Student: How can a nanobody grip a surface where greasy side chains lie among charged ones and exposed backbone? The target is a PepSY domain-containing protein from Enterobacterales.

Target sequence: MKKVFLITALSLGIVATANAAYISGDYPVCISENAFDRLHTAASHDDKEAVAKLMQTECLFLKEGFPIEKVVSQGWTSGVAHVKVYVKGSGEIIDVWTNSENLKSGKK

Starting nanobody: EVQLQASGGGLVQAGGSLRLSCAASRSIAGLFILGWYRQAPGKQRELVASIIAQGRTKYPDSVKGRFAISRDNAENTVYLQMNSLKPEDTAVYYCNTVDGDGDSFWGQGTQVTVSS

This is the structural model for those sequences.
Amino acid sequence: MKKVFLITALSLGIVATANAAYISGDYPVCISENAFDRLHTAASHDDKEAVAKLMQTECLFLKEGFPIEKVVSQGWTSGVAHVKVYVKGSGEIIDVWTNSENLKSGKK
Amino acid sequence: EVQLQASGGGLVQAGGSLRLSCAASRSIAGLFILGWYRQAPGKQRELVASIIAQGRTKYPDSVKGRFAISRDNAENTVYLQMNSLKPEDTAVYYCNTVDGDGDSFWGQGTQVTVSS
Repeated sequence: MKKVFLITALSLGIVATANAAYISGDYPVCISENAFDRLHTAASHDDKEAVAKLMQTECLFLKEGFPIEKVVSQGWTSGVAHVKVYVKGSGEIIDVWTNSENLKSGKK
Repeated sequence: EVQLQASGGGLVQAGGSLRLSCAASRSIAGLFILGWYRQAPGKQRELVASIIAQGRTKYPDSVKGRFAISRDNAENTVYLQMNSLKPEDTAVYYCNTVDGDGDSFWGQGTQVTVSS
């Protein structure tokens, strides 16, 4: 399924996902907060060309189940999460910014 | 599946420079992480440099300021520029890529030997 980039600026009562274990895969991640903000703005303005450029350079989809090592922060009003993801093959830990809805709890 | 071919290793005197290359069998433009690792005899493999997507780079303190990773998407190649080399940099150097699925692909190693 094509993953639609949507951010709800007025989300209410989202339970903290401090125990989040993995990426859902339904939303993109970006390698910086600035890149995520630009992606969000482009998507909210239906600027398909700007979205495509960001998805080819500073943003990408990580598959469902991609491990989360740590939730650094979540902005409940903005719906933005900063997480550290774990790359099993190399052991590298990488900061990414994504929709809070991309964070899932539980192990599987 | 990504096949990687690392090259550019060799013998160099301390203080010298080398540039390693890693040619990929497919486009590197959309990969999550491009990286270089090294392993000295009797040591565990360690990260030397990585570039996350097409932006952020990462280096351990031991090489920061001396080594630079870069990419050339048109040539499907990742580089490691190594300057101010020290005998402690002697190791087999490996390139690595990670895709958005979290799958890692490793190249064969290239030997770097730094003489005093």

Tutor: It needs to cover nonpolar patches while giving any buried polar groups a partner. All structures and binding effects here are model predictions, so experiments might disagree. Numbering is sequential along each chain, not an antibody scheme, and residues are the binder's unless marked as the target's.

Student: Where does S50T/G102S stand relative to the starting design?

Tutor: Far behind in predicted binding. In CDR2, S50 hydrogen-bonds to target E92, which threonine only grazes, and S102 in CDR3 finds no steady partner. The pose shifts, and framework Y37 also loses its bond to that glutamate, suggesting an easily disturbed polar network.

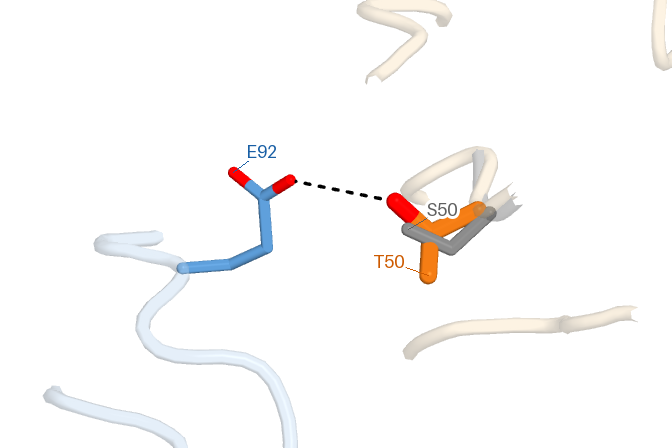
S50T near target E92, with the old binder laid onto the new pose, the old side chain gray, the new orange and target residues blue. Throughout, dashed lines are the polar contacts of just the one model drawn; the discussion ignores those that don't recur across predictions.

Student: Does A53G/G100F improve binding?

Tutor: No, predicted binding declines sharply. Glycine gives up CDR2's packing against target I31. F100 in CDR3 reaches target T57 and L60 but loses the backbone hydrogen bond to target K63. Despite a new salt bridge from D103, F32 in CDR1 leaves target F66, V85 and V96, probably a costly exchange.

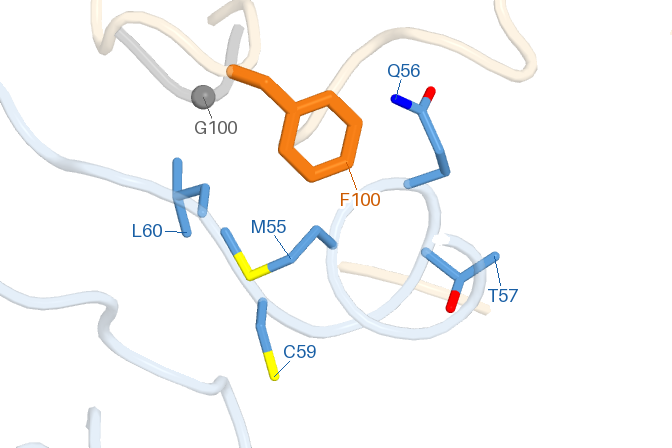
G100F near target T57 and L60, with the old binder laid onto the new pose.

Student: Does I33L/D99T/G100A gain or lose affinity?

Tutor: It gains predicted affinity and becomes the running best. L33 in CDR1 extends its packing from target I94 to V87 and E92. A100 keeps the backbone bond and adds a methyl against target L62, while position 99 remains peripheral. Extra nonpolar burial may outweigh F32's lost contact with target V96, though no single substitution can be credited.

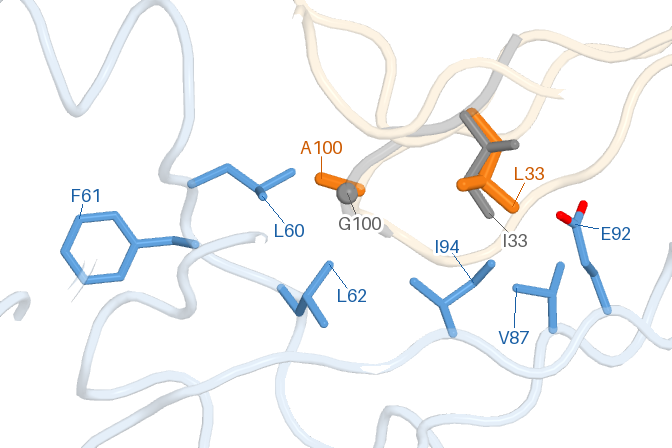
G100A and I33L with target L62, V87, E92 and I94.

Student: What would you expect K58T/S104P to do?

Tutor: Probably weaken binding. K58 in CDR2 forms a salt bridge with target E92 and a hydrogen bond to the backbone of target I93; short, neutral threonine makes neither. P104 in CDR3 still meets target G89, but framework W106 leaves target S90.

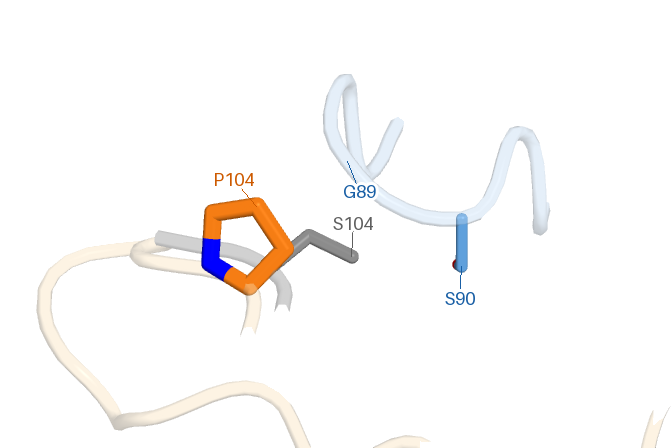
S104P beside target G89 and S90.

Student: Where does N96A/T99I stand?

Tutor: Far behind in the prediction, with no reliable placement on the target. These CDR3 residues previously only brushed target S90 and F66, so their contacts don't explain the drop.

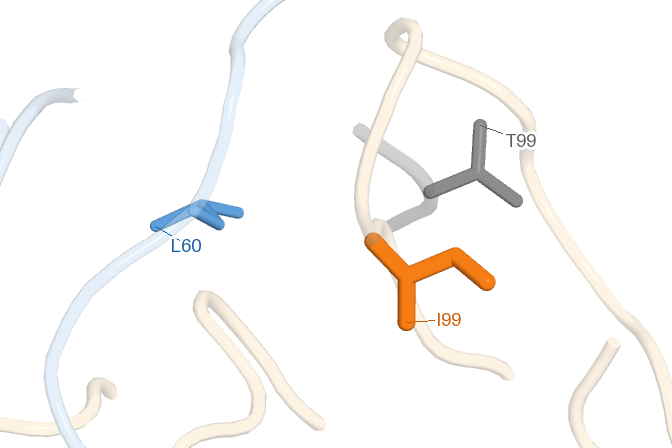
T99I near target L60.

Student: Does L33I/N96Y improve on the running best?

Tutor: No, predicted binding is on a par. I33 retreats to target I94 alone. Y96 gains packing and a hydrogen bond with target E92, while Y37 and K58 lose their bonds to it, so one partner may be replacing others.

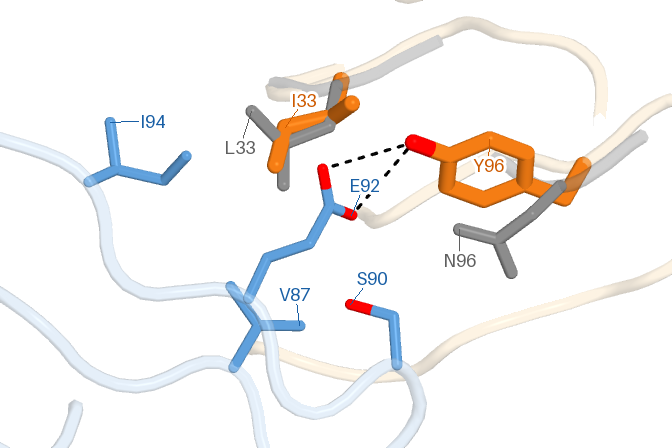
L33I and N96Y with target V87, S90, E92 and I94.

Student: Does G55V/R56K/G102M gain or lose affinity?

Tutor: Neither; modelled affinity is roughly conserved. M102 settles against target K63, G65 and F66. In CDR2, V55 only skims the surface, and K56 keeps arginine's backbone bond to target I31 but not to target D95. With other contacts also slipping, gains and losses seem to cancel.

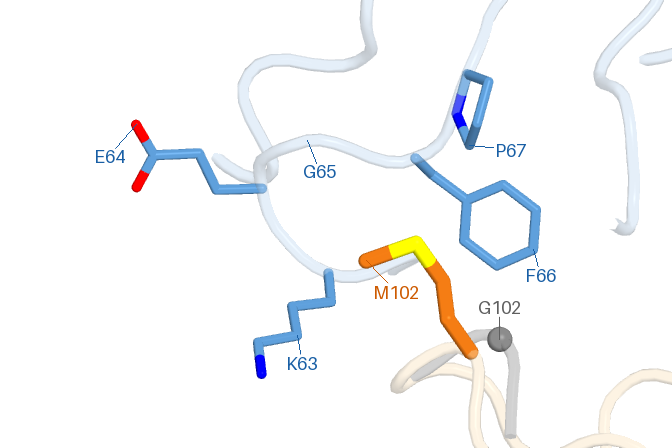
G102M beside target K63, G65 and F66.

Student: What should A53I/R56K do to binding?

Tutor: Probably strengthen it, and this becomes the running best. A53 reached only target I31, whereas isoleucine also covers target T57, E58, C59 and L60. K56 loses arginine's backbone bonds, so the broader nonpolar cover is the likelier cause, though it is not tested alone.

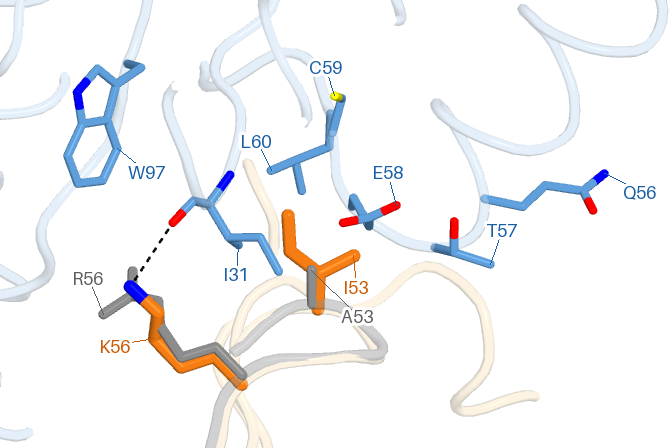
A53I and R56K with target I31, T57, E58, C59, L60 and W97.

Student: Where does I52Y/I53Y/N96Y stand?

Tutor: Far behind, by prediction. Y52 and Y96 both hydrogen-bond to target E92, but Y37 and L47 lose hold of it. Y53 leaves target I31 and bonds to the backbone of target M55. Three large rings may crowd the site despite their new bonds.

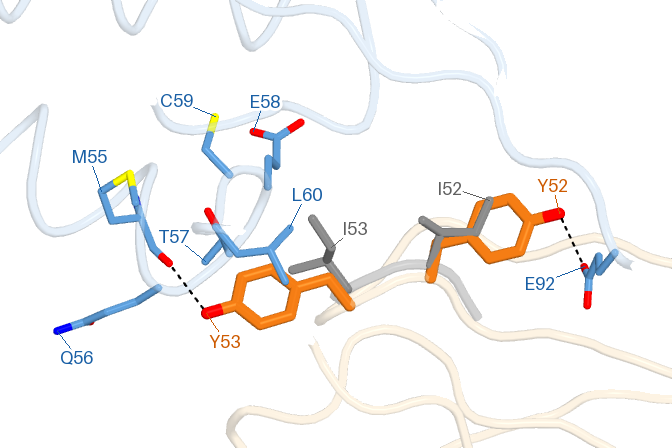
I53Y and I52Y with target M55, T57, L60 and E92.

Student: Does K58L/G102V improve binding?

Tutor: No, predicted binding falls steeply, and the pose is uncertain. Leucine cannot supply lysine's bonds to target E92 and I93, which fits the earlier decline with threonine. Valine could also strain CDR3 where glycine was flexible.

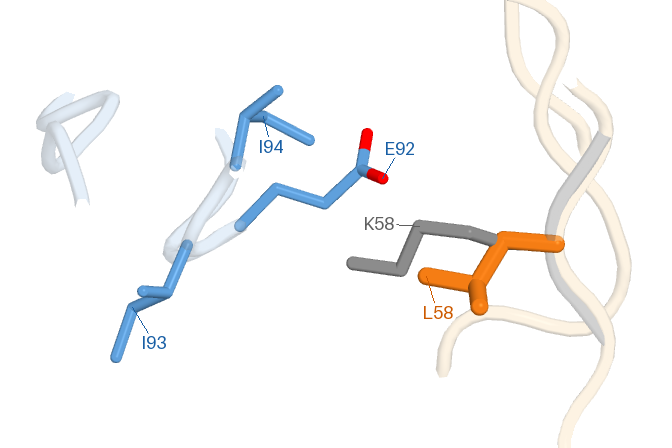
K58L near target E92, I93 and I94, with the variant laid onto the earlier design's pose.

Student: Does L33N/S104T gain or lose affinity?

Tutor: Neither, according to the prediction. N33 still rests on target I94 and trades packing against target E92 for a hydrogen bond, while T104 keeps the contact with target G89. Position 33 borders both greasy and charged groups, which may explain its tolerance.

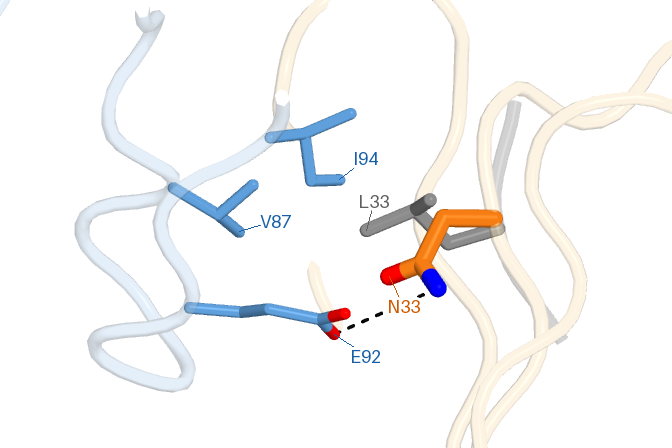
L33N with target V87, E92 and I94.

Student: What would L33A/I52L do?

Tutor: Probably nothing much. Alanine hardly reaches target E92 and I94, while L52 preserves isoleucine's packing on target I31 and I94. Q54 loses its bond to the backbone of target Q56. Leucine's bulk at 33 thus seems dispensable here.

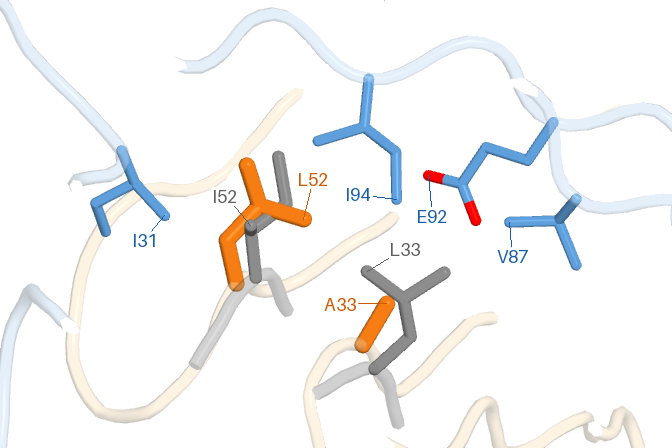
I52L and L33A with target I31, V87, E92 and I94.

Student: Where does Q54E/G55S stand?

Tutor: Ahead in predicted binding, so it becomes the running best. E54 in CDR2 still lies against target T57 but loses glutamine's hydrogen bonds to the backbone of target Q56 and T57. S55 makes only glancing contacts, and I53 slips off target T57. The contacts don't account for this gain.

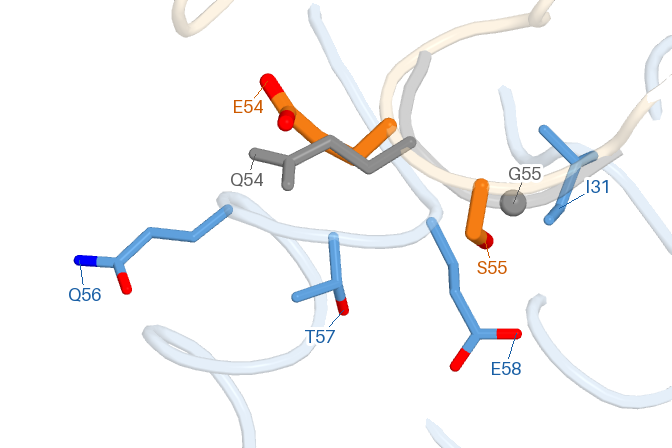
Q54E and G55S with target I31, Q56, T57 and E58.

Student: Does I52F/S104A improve binding?

Tutor: No, it is predicted to decline greatly. F52 keeps target I94 but loses target I31, and K58 loses its backbone bond. A104 still meets target G89, though W106 leaves target S90. As with tyrosine, a ring at 52 may fit poorly.

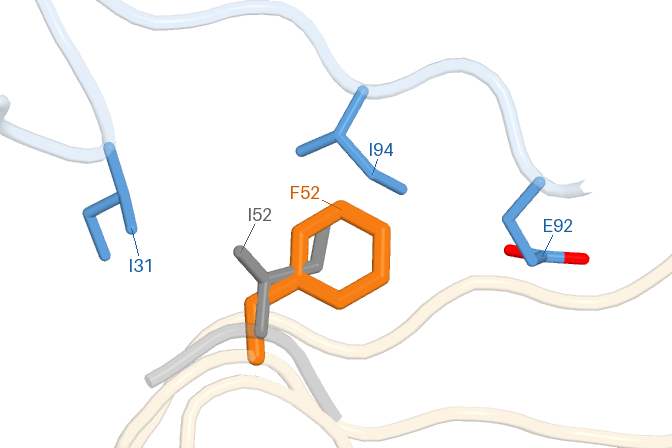
I52F with target I31, E92 and I94.

Student: Does I52N/S55Q gain or lose affinity?

Tutor: It loses a great deal of predicted affinity, and no dependable pose emerges. Asparagine puts a polar amide where isoleucine spanned target I31 and I94, a plausible penalty, though the longer side chain at 55 may contribute.

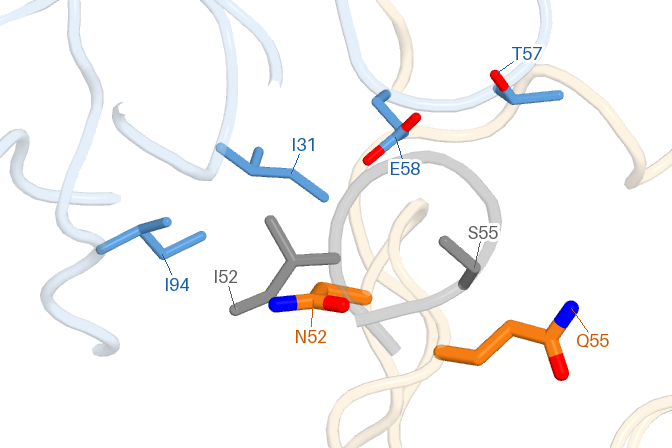
I52N and S55Q with target I31, T57, E58 and I94.

Student: What do you expect from L33M/E54T?

Tutor: Probably weaker binding. T54 gains a hydrogen bond to the backbone of target T57, but M33 loses target V87. Perhaps more important, S50 and K58 both release target E92, and K58 also lets go of target I93.

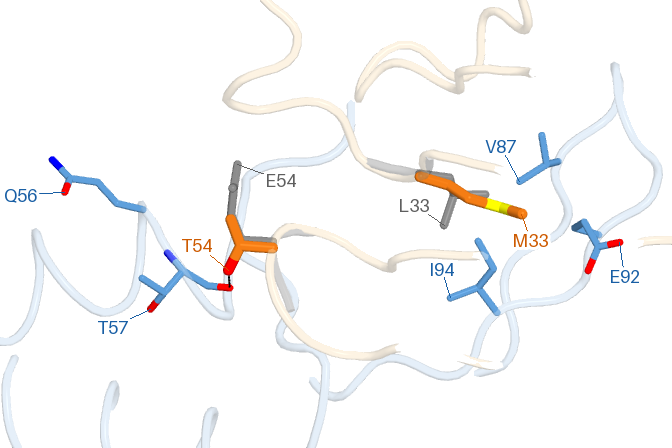
L33M and E54T with target T57, V87, E92 and I94.

Student: Where does F32I/D101N stand?

Tutor: Far behind in computed binding. F32 spans target L60, L62, F66, V85, I94 and V96; the smaller isoleucine misses L60, V85 and V96, probably leaving this hydrophobic patch underfilled. N101 in CDR3 still touches target K63 but lacks a complementary charge, and S50 loses its bond to target E92.

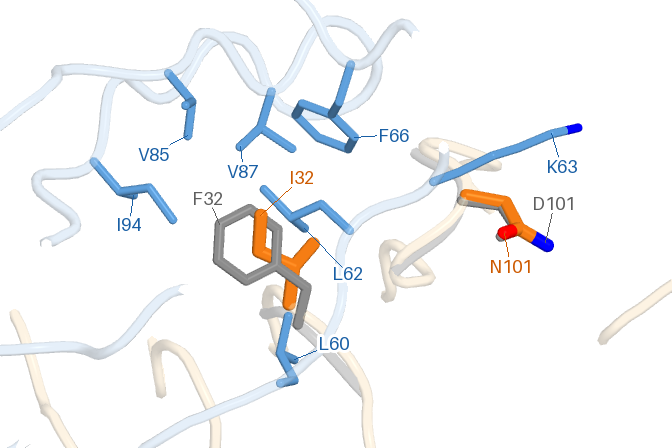
F32I and D101N with target L60, L62, K63, F66, V85 and I94.

Student: Does I53Y/V98Y improve binding?

Tutor: No, the predicted decline is large. Y53 bonds to the backbone of target C59 but leaves target L60. Y98 in CDR3 extends from target V87 to F66 and G89, while F32 loses target L62, F66 and V85. The added rings may displace it.

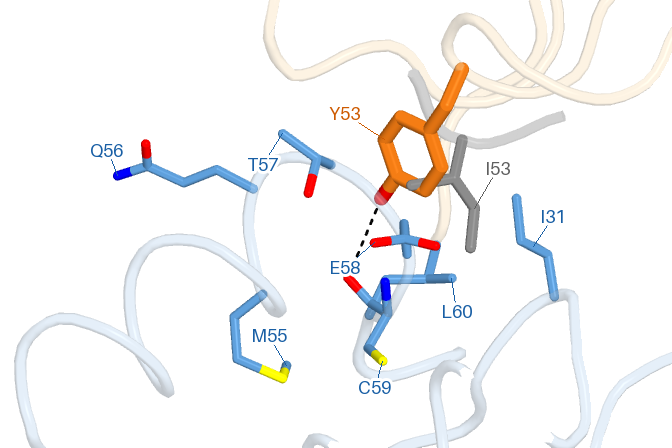
I53Y with target I31, T57, E58, C59 and L60.

Student: Does I53F/V98S gain or lose affinity?

Tutor: It loses predicted affinity. F53 adds target Q56 and T57 to isoleucine's contacts, but S98 scarcely reaches target V87. F32 again loses target L62, F66 and V85. Either a ring at 53 or the loss of valine, both shared with the previous variant, could be unseating it.

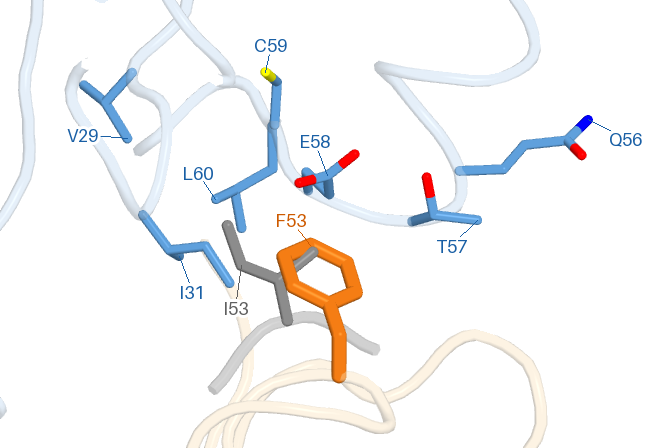
I53F with target I31, Q56, T57, E58, C59 and L60.

Student: Which design is best overall?

Tutor: The one carrying I33L/A53I/Q54E/G55S/R56K/D99T/G100A. It is predicted to bind far better than the start, and its modelled interface is confident.

Final nanobody: EVQLQASGGGLVQAGGSLRLSCAASRSIAGLFLLGWYRQAPGKQRELVASIIIESKTKYPDSVKGRFAISRDNAENTVYLQMNSLKPEDTAVYYCNTVTADGDSFWGQGTQVTVSS

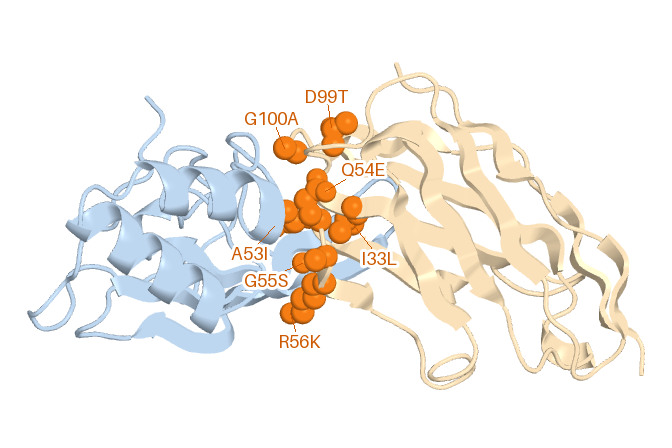
The whole final complex, with the target pale blue, the binder pale orange and side chains that differ from the start as orange spheres.

Student: So what does this target want from a binder?

Tutor: The predictions favor phenylalanine at 32, seated among target L60, L62, F66, V85, I94 and V96, with valine at 98 against target V87. They favor isoleucine or leucine at 52 across target I31 and I94, and isoleucine at 53 reaching target I31 and L60. Target E92 is best served by Y37, S50 and a positive K58. Alanine suits 100, keeping the backbone bond to target K63, while 33 accepts several side chains.

Since the substitutions come in groups, these preferences are inferences. They argue against rings at 52, 53 or 100, a polar residue at 52, shrinking F32, removing the charge at 58, and adding contacts at the cost of unseating F32.